The target is the immunity protein Imm1 from Variovorax: MIDVTLNGELRAVASPQALRTALARFDADLPHYELWLCVPDGPSLCMLRSGPDAWLMHLRHPGDPGFTSEGDTARDGVAHYTLSNGQVDEYPLAWCIGLPRCHDAVVHFFASAGGRFDGVAWRES

The starting binder is a nanobody, numbered sequentially along its chain: QVQLVESGGGLVQPRGSLRLSCAASGFTSRIIYVSWYRQAPGKEREMVSTINIKLGRTNYSDSVKGRFTISRDNAKNTVYLHMNSLKPEDTAVYYCNALTFTGNPWGQGTQVTVSS

A model of the two together, with the target as the first chain:
């Protein structure tokens, strides 16, 4: 039902618990990643991670300008992210939220079939 | 930045076919969705079709289902709209639009005219 892709590669995920276990392994095994969860014809969630920094983008439907996570707005500067095609890009540190909070949002999205997690402060894109 | 350039428009007979191209350049890894919109004279711009660049999933408006096909060639950073069984009501300026991590750029448009 929900498509999960890590760096462009489809992953089989059977349950919210399996997803949380997988996220811990992704963080342990990889220095960075682009993770997408997609409900067909419905909401999508991206977690973009570079080391300890990660941020989220939530789309309500295909073509939605969406919502970006809002972290500590006092953080200046950027983190560098390697995207699924290998290009490196920069995004504000102010968007980044802690990895546990990102995991909570990702698991919530999966368990609720596309819900936007209230534990994240969201900014309209 | 991401830039989009449409091409492939023209004059075509009813029941004819045409292929539009939307070529993307710049930071193309930022692209999440590419969509085709069209705007006929005196009408609002309307969504025609969209494709998720990451997953390849496609959507179509009811007015074009079964006649139009959207596809991608990621190696060329290009999205195509294959238009078949064209009708006079398909006459419009066709625009591509991208949803990216940081914005929603538009192309400048390409004219499609279907006449008898």
């Amino acid at each position: 039902m929900i498509d999960v892709t890590l760096n462009g590669e489809l992953r089989a995920v059977a349950s919210p618990q399996a997803l949380r276990t997988a996220l811990a392994r992704f963080d342990a095994d990889l220095p960075h990643y682009e993770l997408w969860l997609c409900v067909p014809d419905g909401p999508s969630l991206c977690m973009l991670r570079s080391g300890p920094d990660a941020w989220l983008m939530h789309l309500r439907h295909p073509g939605d300008p969406g919502f970006t996570s809002e972290g500590d707005t006092a953080r200046d500067g950027v983190a560098h992210y390697t995207l699924s095609n290998g290009q490196v890009d920069e995004y504000p540190l102010a968007w980044c939220i802690g990895l546990p909070r990102c995991h909570d949002a990702v698991v919530h999205f999966f368990a609720s079939a596309g819900g936007r997690f209230d534990g994240v402060a969201w900014r309209e894109s | 930045q991401v830039q989009l350039v449409e091409s492939g428009g023209g004059l075509v007979q009813p029941r004819g076919s045409l292929r539009l191209s939307c070529a993307a350049s710049g930071f193309t890894s930022r692209i999440i969705y590419v969509s085709w919109y069209r705007q006929a004279p005196g009408k609002e711009r309307e969504m025609v079709s969209t494709i998720n660049i990451k997953l390849g999933r496609t959507n179509y408006s009811d007015s074009v289902k079964g006649r139009f096909t959207i596809s991608r060639d990621n190696a060329k950073n290009t999205v195509y709209l294959h238009m078949n069984s064209l009708k006079p009501e398909d006459t419009a300026v066709y625009y591509c639009n991208a949803l990216t991590f940081t914005g929603n750029p538009w192309g400048q448009g390409t004219q499609v005219t279907v006449s008898s």

All structures and binding outcomes described here are computed predictions, not experimental measurements.

Step 1 introduces R57E+T100F, in the binder's CDR2 and CDR3, and predicted affinity falls. One substitution reverses a charge and the other adds an aromatic ring, but neither this variant nor the starting nanobody is placed reliably on the target, so contacts offer no explanation. The starting sequence remains the working design.

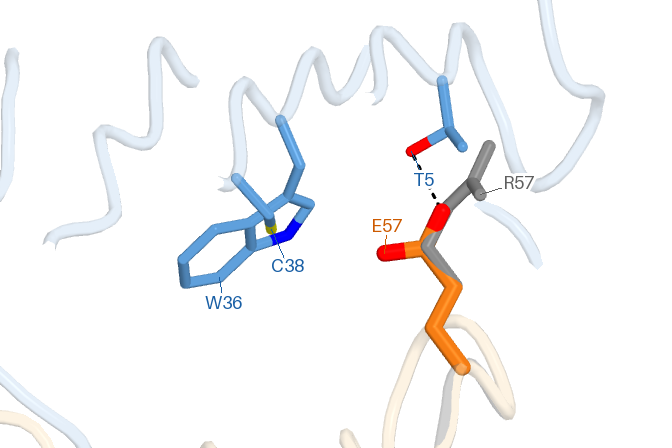
R57E near target T5, W36 and C38, with the old binder overlaid on the new pose (old side chain gray, new orange, target residues blue). In every panel, a dashed line is a polar contact in that particular model; the text counts only contacts that most of the models share.

Step 2, L55Y+N59D in CDR2, is predicted to impair binding. The binder's placement is still uncertain, leaving the roles of the new ring and negative charge unclear. Both substitutions are dropped.

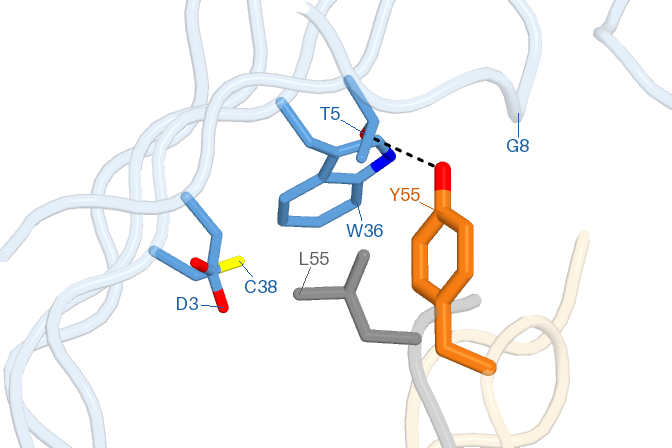
L55Y with target D3, T5, G8, W36 and C38.

In step 3, R30S+L55F comes out ahead in the prediction and becomes the working design. A defined pose appears: F55 in CDR2 rests on target strand residues D3, T5, W36 and C38, while S30 in CDR1 grazes target L83 and Y91. The flat ring may suit the strand surface, and removing arginine may relieve crowding, but this step cannot separate the two.

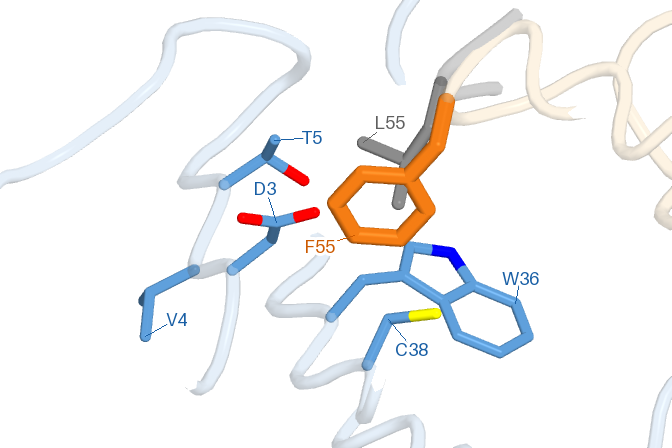
L55F with target D3, V4, T5, W36 and C38.

Step 4 makes T50L in CDR2, and predicted affinity rises sharply. Threonine only brushes P62 in a target loop, whereas leucine packs against it. The longer, nonpolar side chain probably matches the proline ring better, and L50 is carried forward.

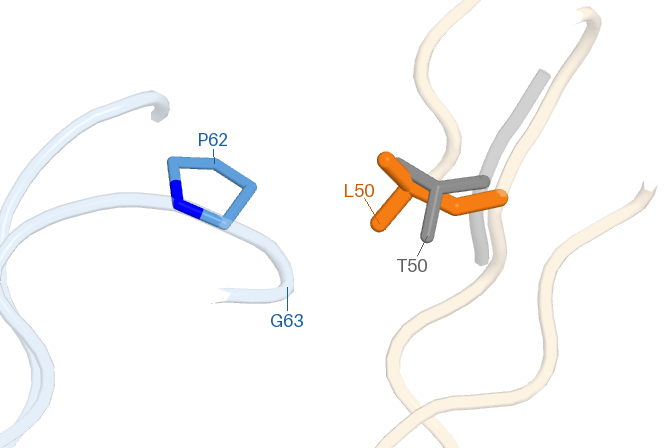
T50L beside target P62 and G63.

With S30D in step 5, predicted binding is greatly reduced. Serine lies just within reach of target L83, D89 and Y91; with aspartate, the binder no longer has a reliable pose. Repulsion from target D89 is a plausible cause. S30 stays.

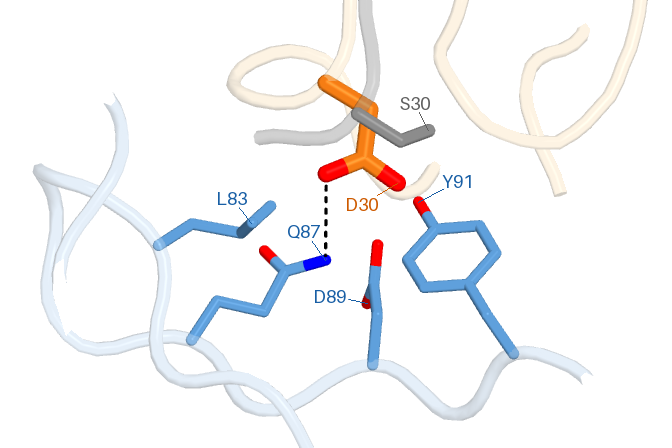
S30D near target L83, Q87, D89 and Y91.

Step 6 is the reversion F55L, for which predicted affinity is lower. Of the ring's target partners D3, T5, W36 and C38, leucine keeps only C38. This suggests that phenylalanine contributes to the gain in step 3, and it is retained.

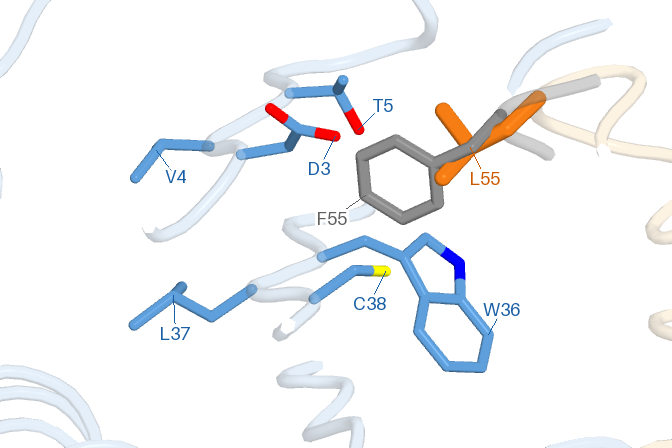
F55L with target D3, T5, W36 and C38.

Step 7 combines I32P+Y33D in CDR1 and comes out far behind in the prediction. In the working design, I32 lies against target W36 and M57, and Y33 against target L59, P62 and G63; the variant cannot be placed with confidence. Proline may distort the loop, and aspartate trades a broad ring for a charge near nonpolar residues. Either could be responsible, and neither is kept.

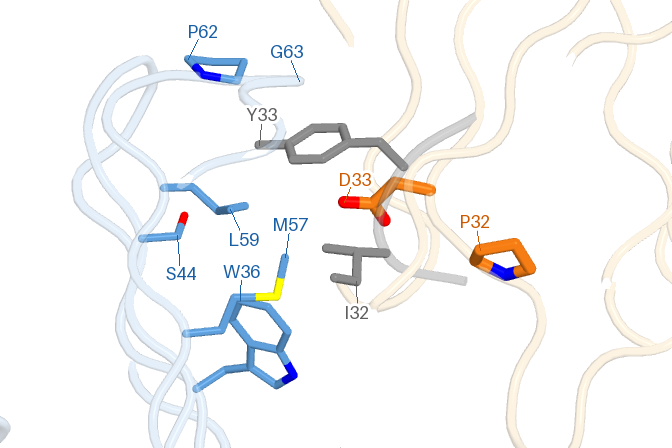
I32P+Y33D overlaid on the earlier pose, near target W36, M57, L59, P62 and G63.

F55I, in step 8, is predicted to impair binding. Like leucine, isoleucine reaches target C38 but loses D3, T5 and W36. Hydrophobicity alone seems insufficient without the breadth of a ring, so F55 remains.

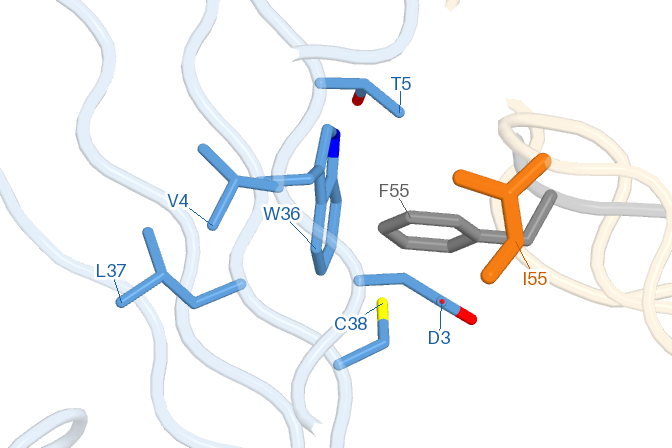
F55I with target D3, T5, W36 and C38.

Step 9 places L99K in CDR3, and predicted binding is improved. Leucine touches target L59 and P65, while lysine lies along target M57 and P65 and hydrogen-bonds to the P65 backbone. Binder Y33 exchanges its packing on target L59 and P62 for hydrogen bonds to the G63 and D64 backbone; binder F27 gains target Q87, and binder I32 loses target M57. Lysine appears to suit this loop by combining a nonpolar stem with a donor tip, and it joins the working design.

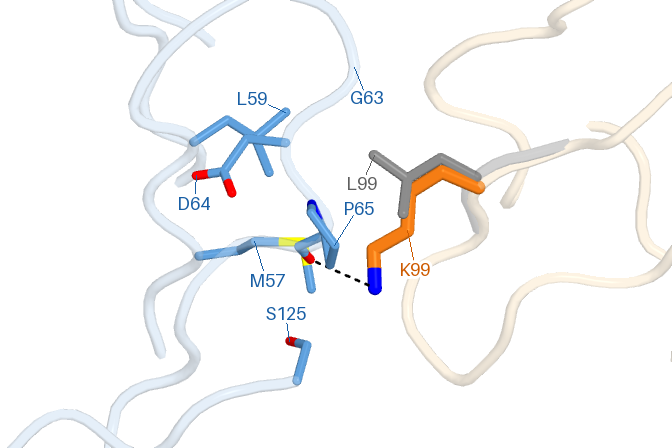
L99K with target M57, L59, G63, D64 and P65.

In step 10, Y33Q lowers predicted affinity. Tyrosine both packs against and hydrogen-bonds to target G63 and D64, whereas glutamine keeps only the bond to the G63 backbone. Binder G26 and T28 also lose hydrogen bonds to target Q87, as does binder S29 to target N85. The ring may help seat all of CDR1, and Y33 stays.

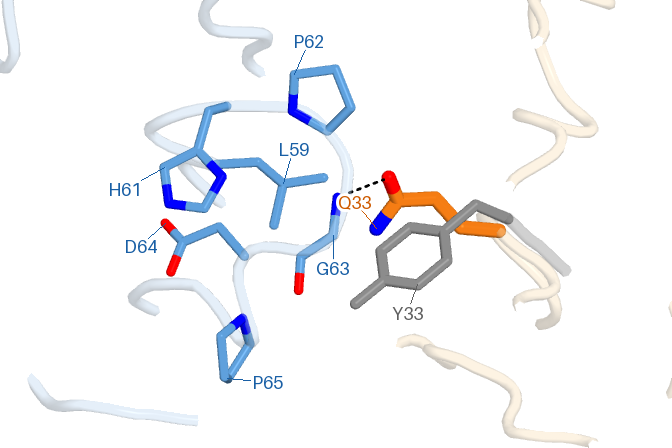
Y33Q beside target L59, P62, G63, D64 and P65.

Step 11, S30N+N59H, leaves predicted binding essentially unchanged. N30 turns serine's glancing contacts into a hydrogen bond with target D89, and H59 in CDR2 keeps target P62 while adding packing and a hydrogen bond with D41. However, binder G26 and T28 lose their bonds to target Q87, and binder S29 leaves target L83. Gains and losses may cancel, and the pair is not adopted.

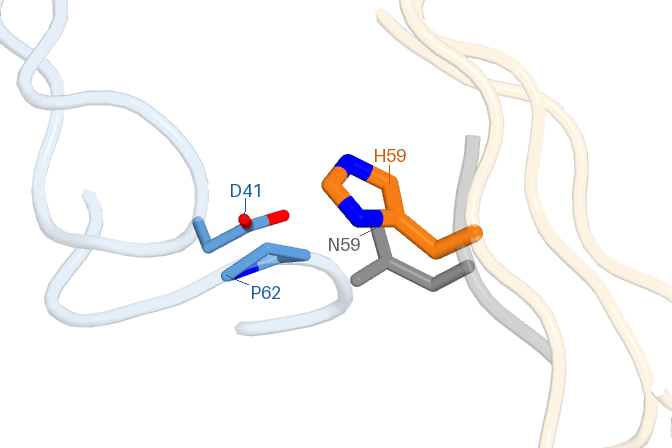
N59H with target D41 and P62.

With F55L+K99Q in step 12, predicted affinity falls steeply. L55 again retains only target C38. Q99 bonds to the backbone of target D64 but gives up M57 and P65, and binder Y33 loses its hydrogen bonds to that loop despite regaining target P62. The drop exceeds that for F55L alone, which implicates K99Q too, although the backgrounds differ. Both are discarded.

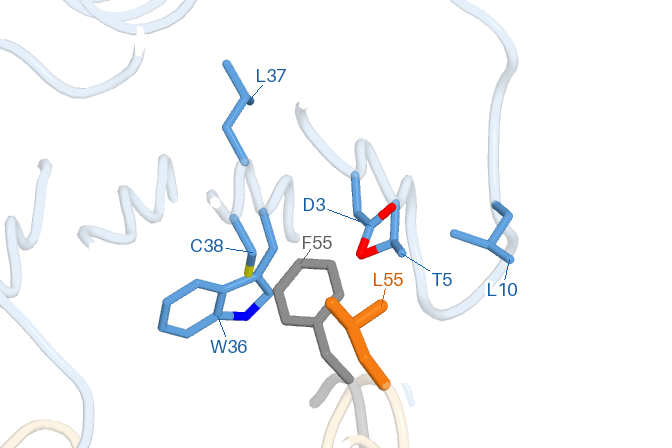
F55L near target D3, T5, W36, L37 and C38.

Step 13 pairs S29N+F101W, and predicted affinity is much lower. F101 in CDR3 occupies a hydrophobic pocket formed by target W36, C46, W55, M57, L83 and Y91; tryptophan adds target E34 and L48 but loses M57. N29 still hydrogen-bonds to target N85 and Q87, yet binder G26, F27 and T28 all lose Q87. The larger ring may shift the binder, or asparagine may displace CDR1, and neither is carried forward.

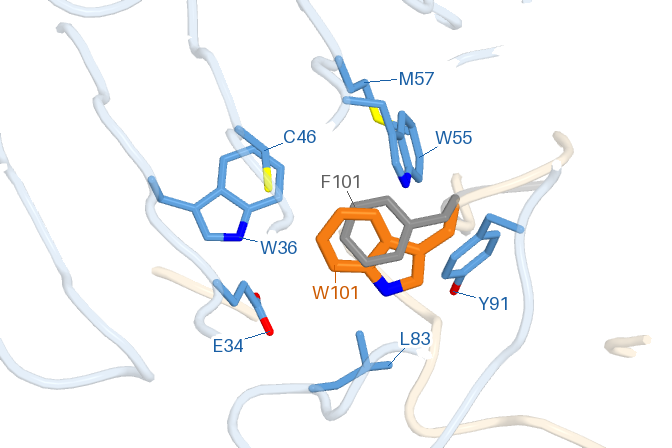
F101W among target E34, W36, C46, W55, M57, L83 and Y91.

Step 14, Y33Q+L50T, comes out behind in the prediction. Q33 keeps the bonds to the target G63 and D64 backbone but no longer packs on D64, while T50 still contacts target P62. CDR3 gains some packing, but binder G26 and T28 again lose their bonds to target Q87. Since Y33Q is unfavorable alone, the share due to L50T is unclear. The working design stands.

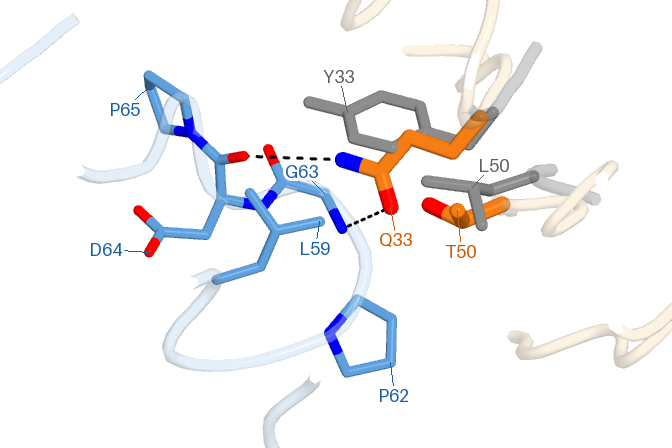
Y33Q+L50T with target L59, P62, G63, D64 and P65.

For K99R in step 15, predicted binding is reduced. Arginine preserves the contacts with target P65 and adds a hydrogen bond to S125, but loses the packing on target M57. Because the charge is the same, lysine's slimmer shape probably matters, and K99 is kept.

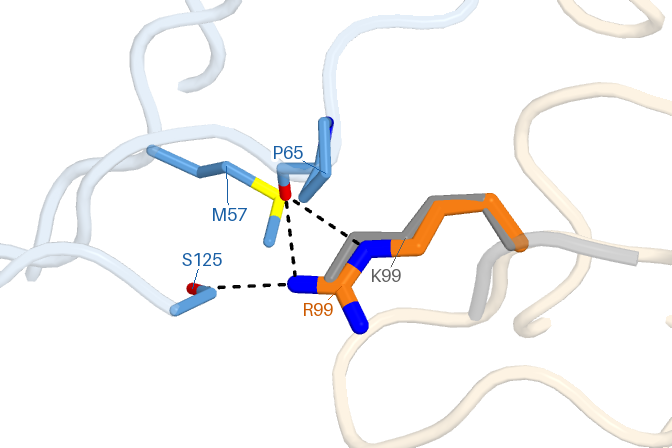
K99R with target M57, P65 and S125.

Step 16 introduces G26N+S29T in CDR1, and predicted affinity rises. N26 has no persistent target contact, where glycine's backbone bonds to target Q87. T29 only skims target N85, Q87 and D89, without serine's hydrogen bonds to the first two. Binder F27 loses target Q87, while binder Y33 regains target L59. These changes, mostly losses, do not explain the gain, but the pair enters the working design.

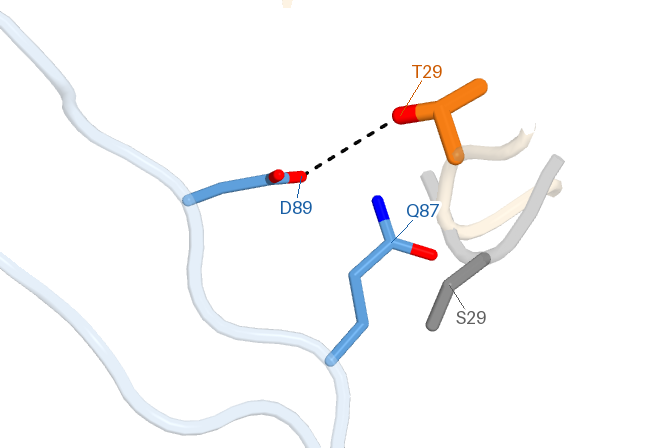
S29T near target Q87 and D89, with the old binder overlaid on the new pose.

Step 17, Y33R+K54M, is predicted to impair binding. R33 hydrogen-bonds to the backbone of target P62 and D64 but lacks tyrosine's packing on L59 and D64. M54 in CDR2 still touches target W36 but cannot form lysine's salt bridge with E34. Either loss may outweigh the new hydrogen bonds from binder S30 to target D89, and the pair is dropped.

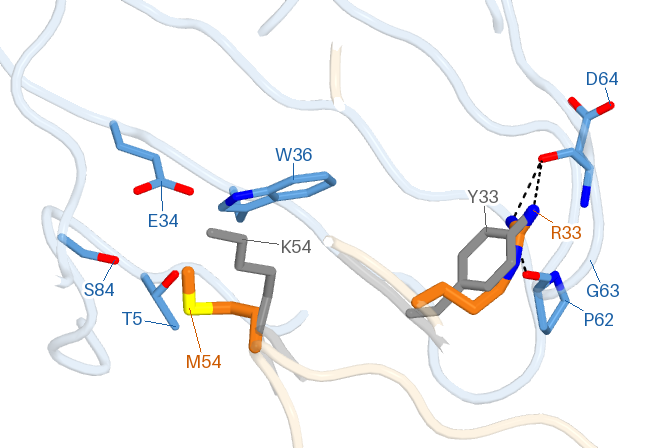
Y33R+K54M with target E34, W36, P62, G63 and D64.

The best design is that of step 16, which carries G26N+S29T+R30S+T50L+L55F+L99K and has a confidently modelled interface and far higher predicted affinity than the start: QVQLVESGGGLVQPRGSLRLSCAASNFTTSIIYVSWYRQAPGKEREMVSLINIKFGRTNYSDSVKGRFTISRDNAKNTVYLHMNSLKPEDTAVYYCNAKTFTGNPWGQGTQVTVSS

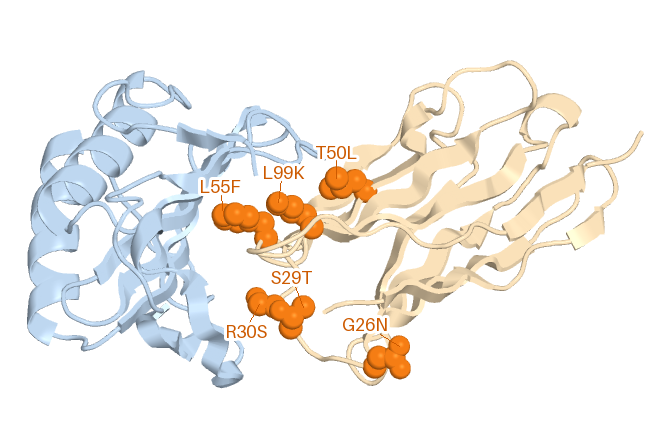
The whole final complex, with the target pale blue, the binder pale orange and side chains that differ from the start as orange spheres.

Against the target's strands, the predictions favor phenylalanine at binder positions 55 and 101, both touching target W36 alongside binder I32. Binder K54 and R57 supply positive charges for target E34 and D3. Along the target's P62 to P65 loop, the favored binder residues are a nonpolar leucine at 50, and tyrosine at 33 and lysine at 99, which both pack and hydrogen-bond to the target backbone. Binder position 30 suits a small neutral residue, and N26 with T29 is favored as a pair for unclear reasons.

The predictions argue against a negative charge at binder position 30, aliphatic residues at 55, glutamine at 33 and arginine at 99. Tryptophan at 101, proline at 32 and loss of the positive charge at 54 or 57 are also suspect, though each is tested only alongside another substitution.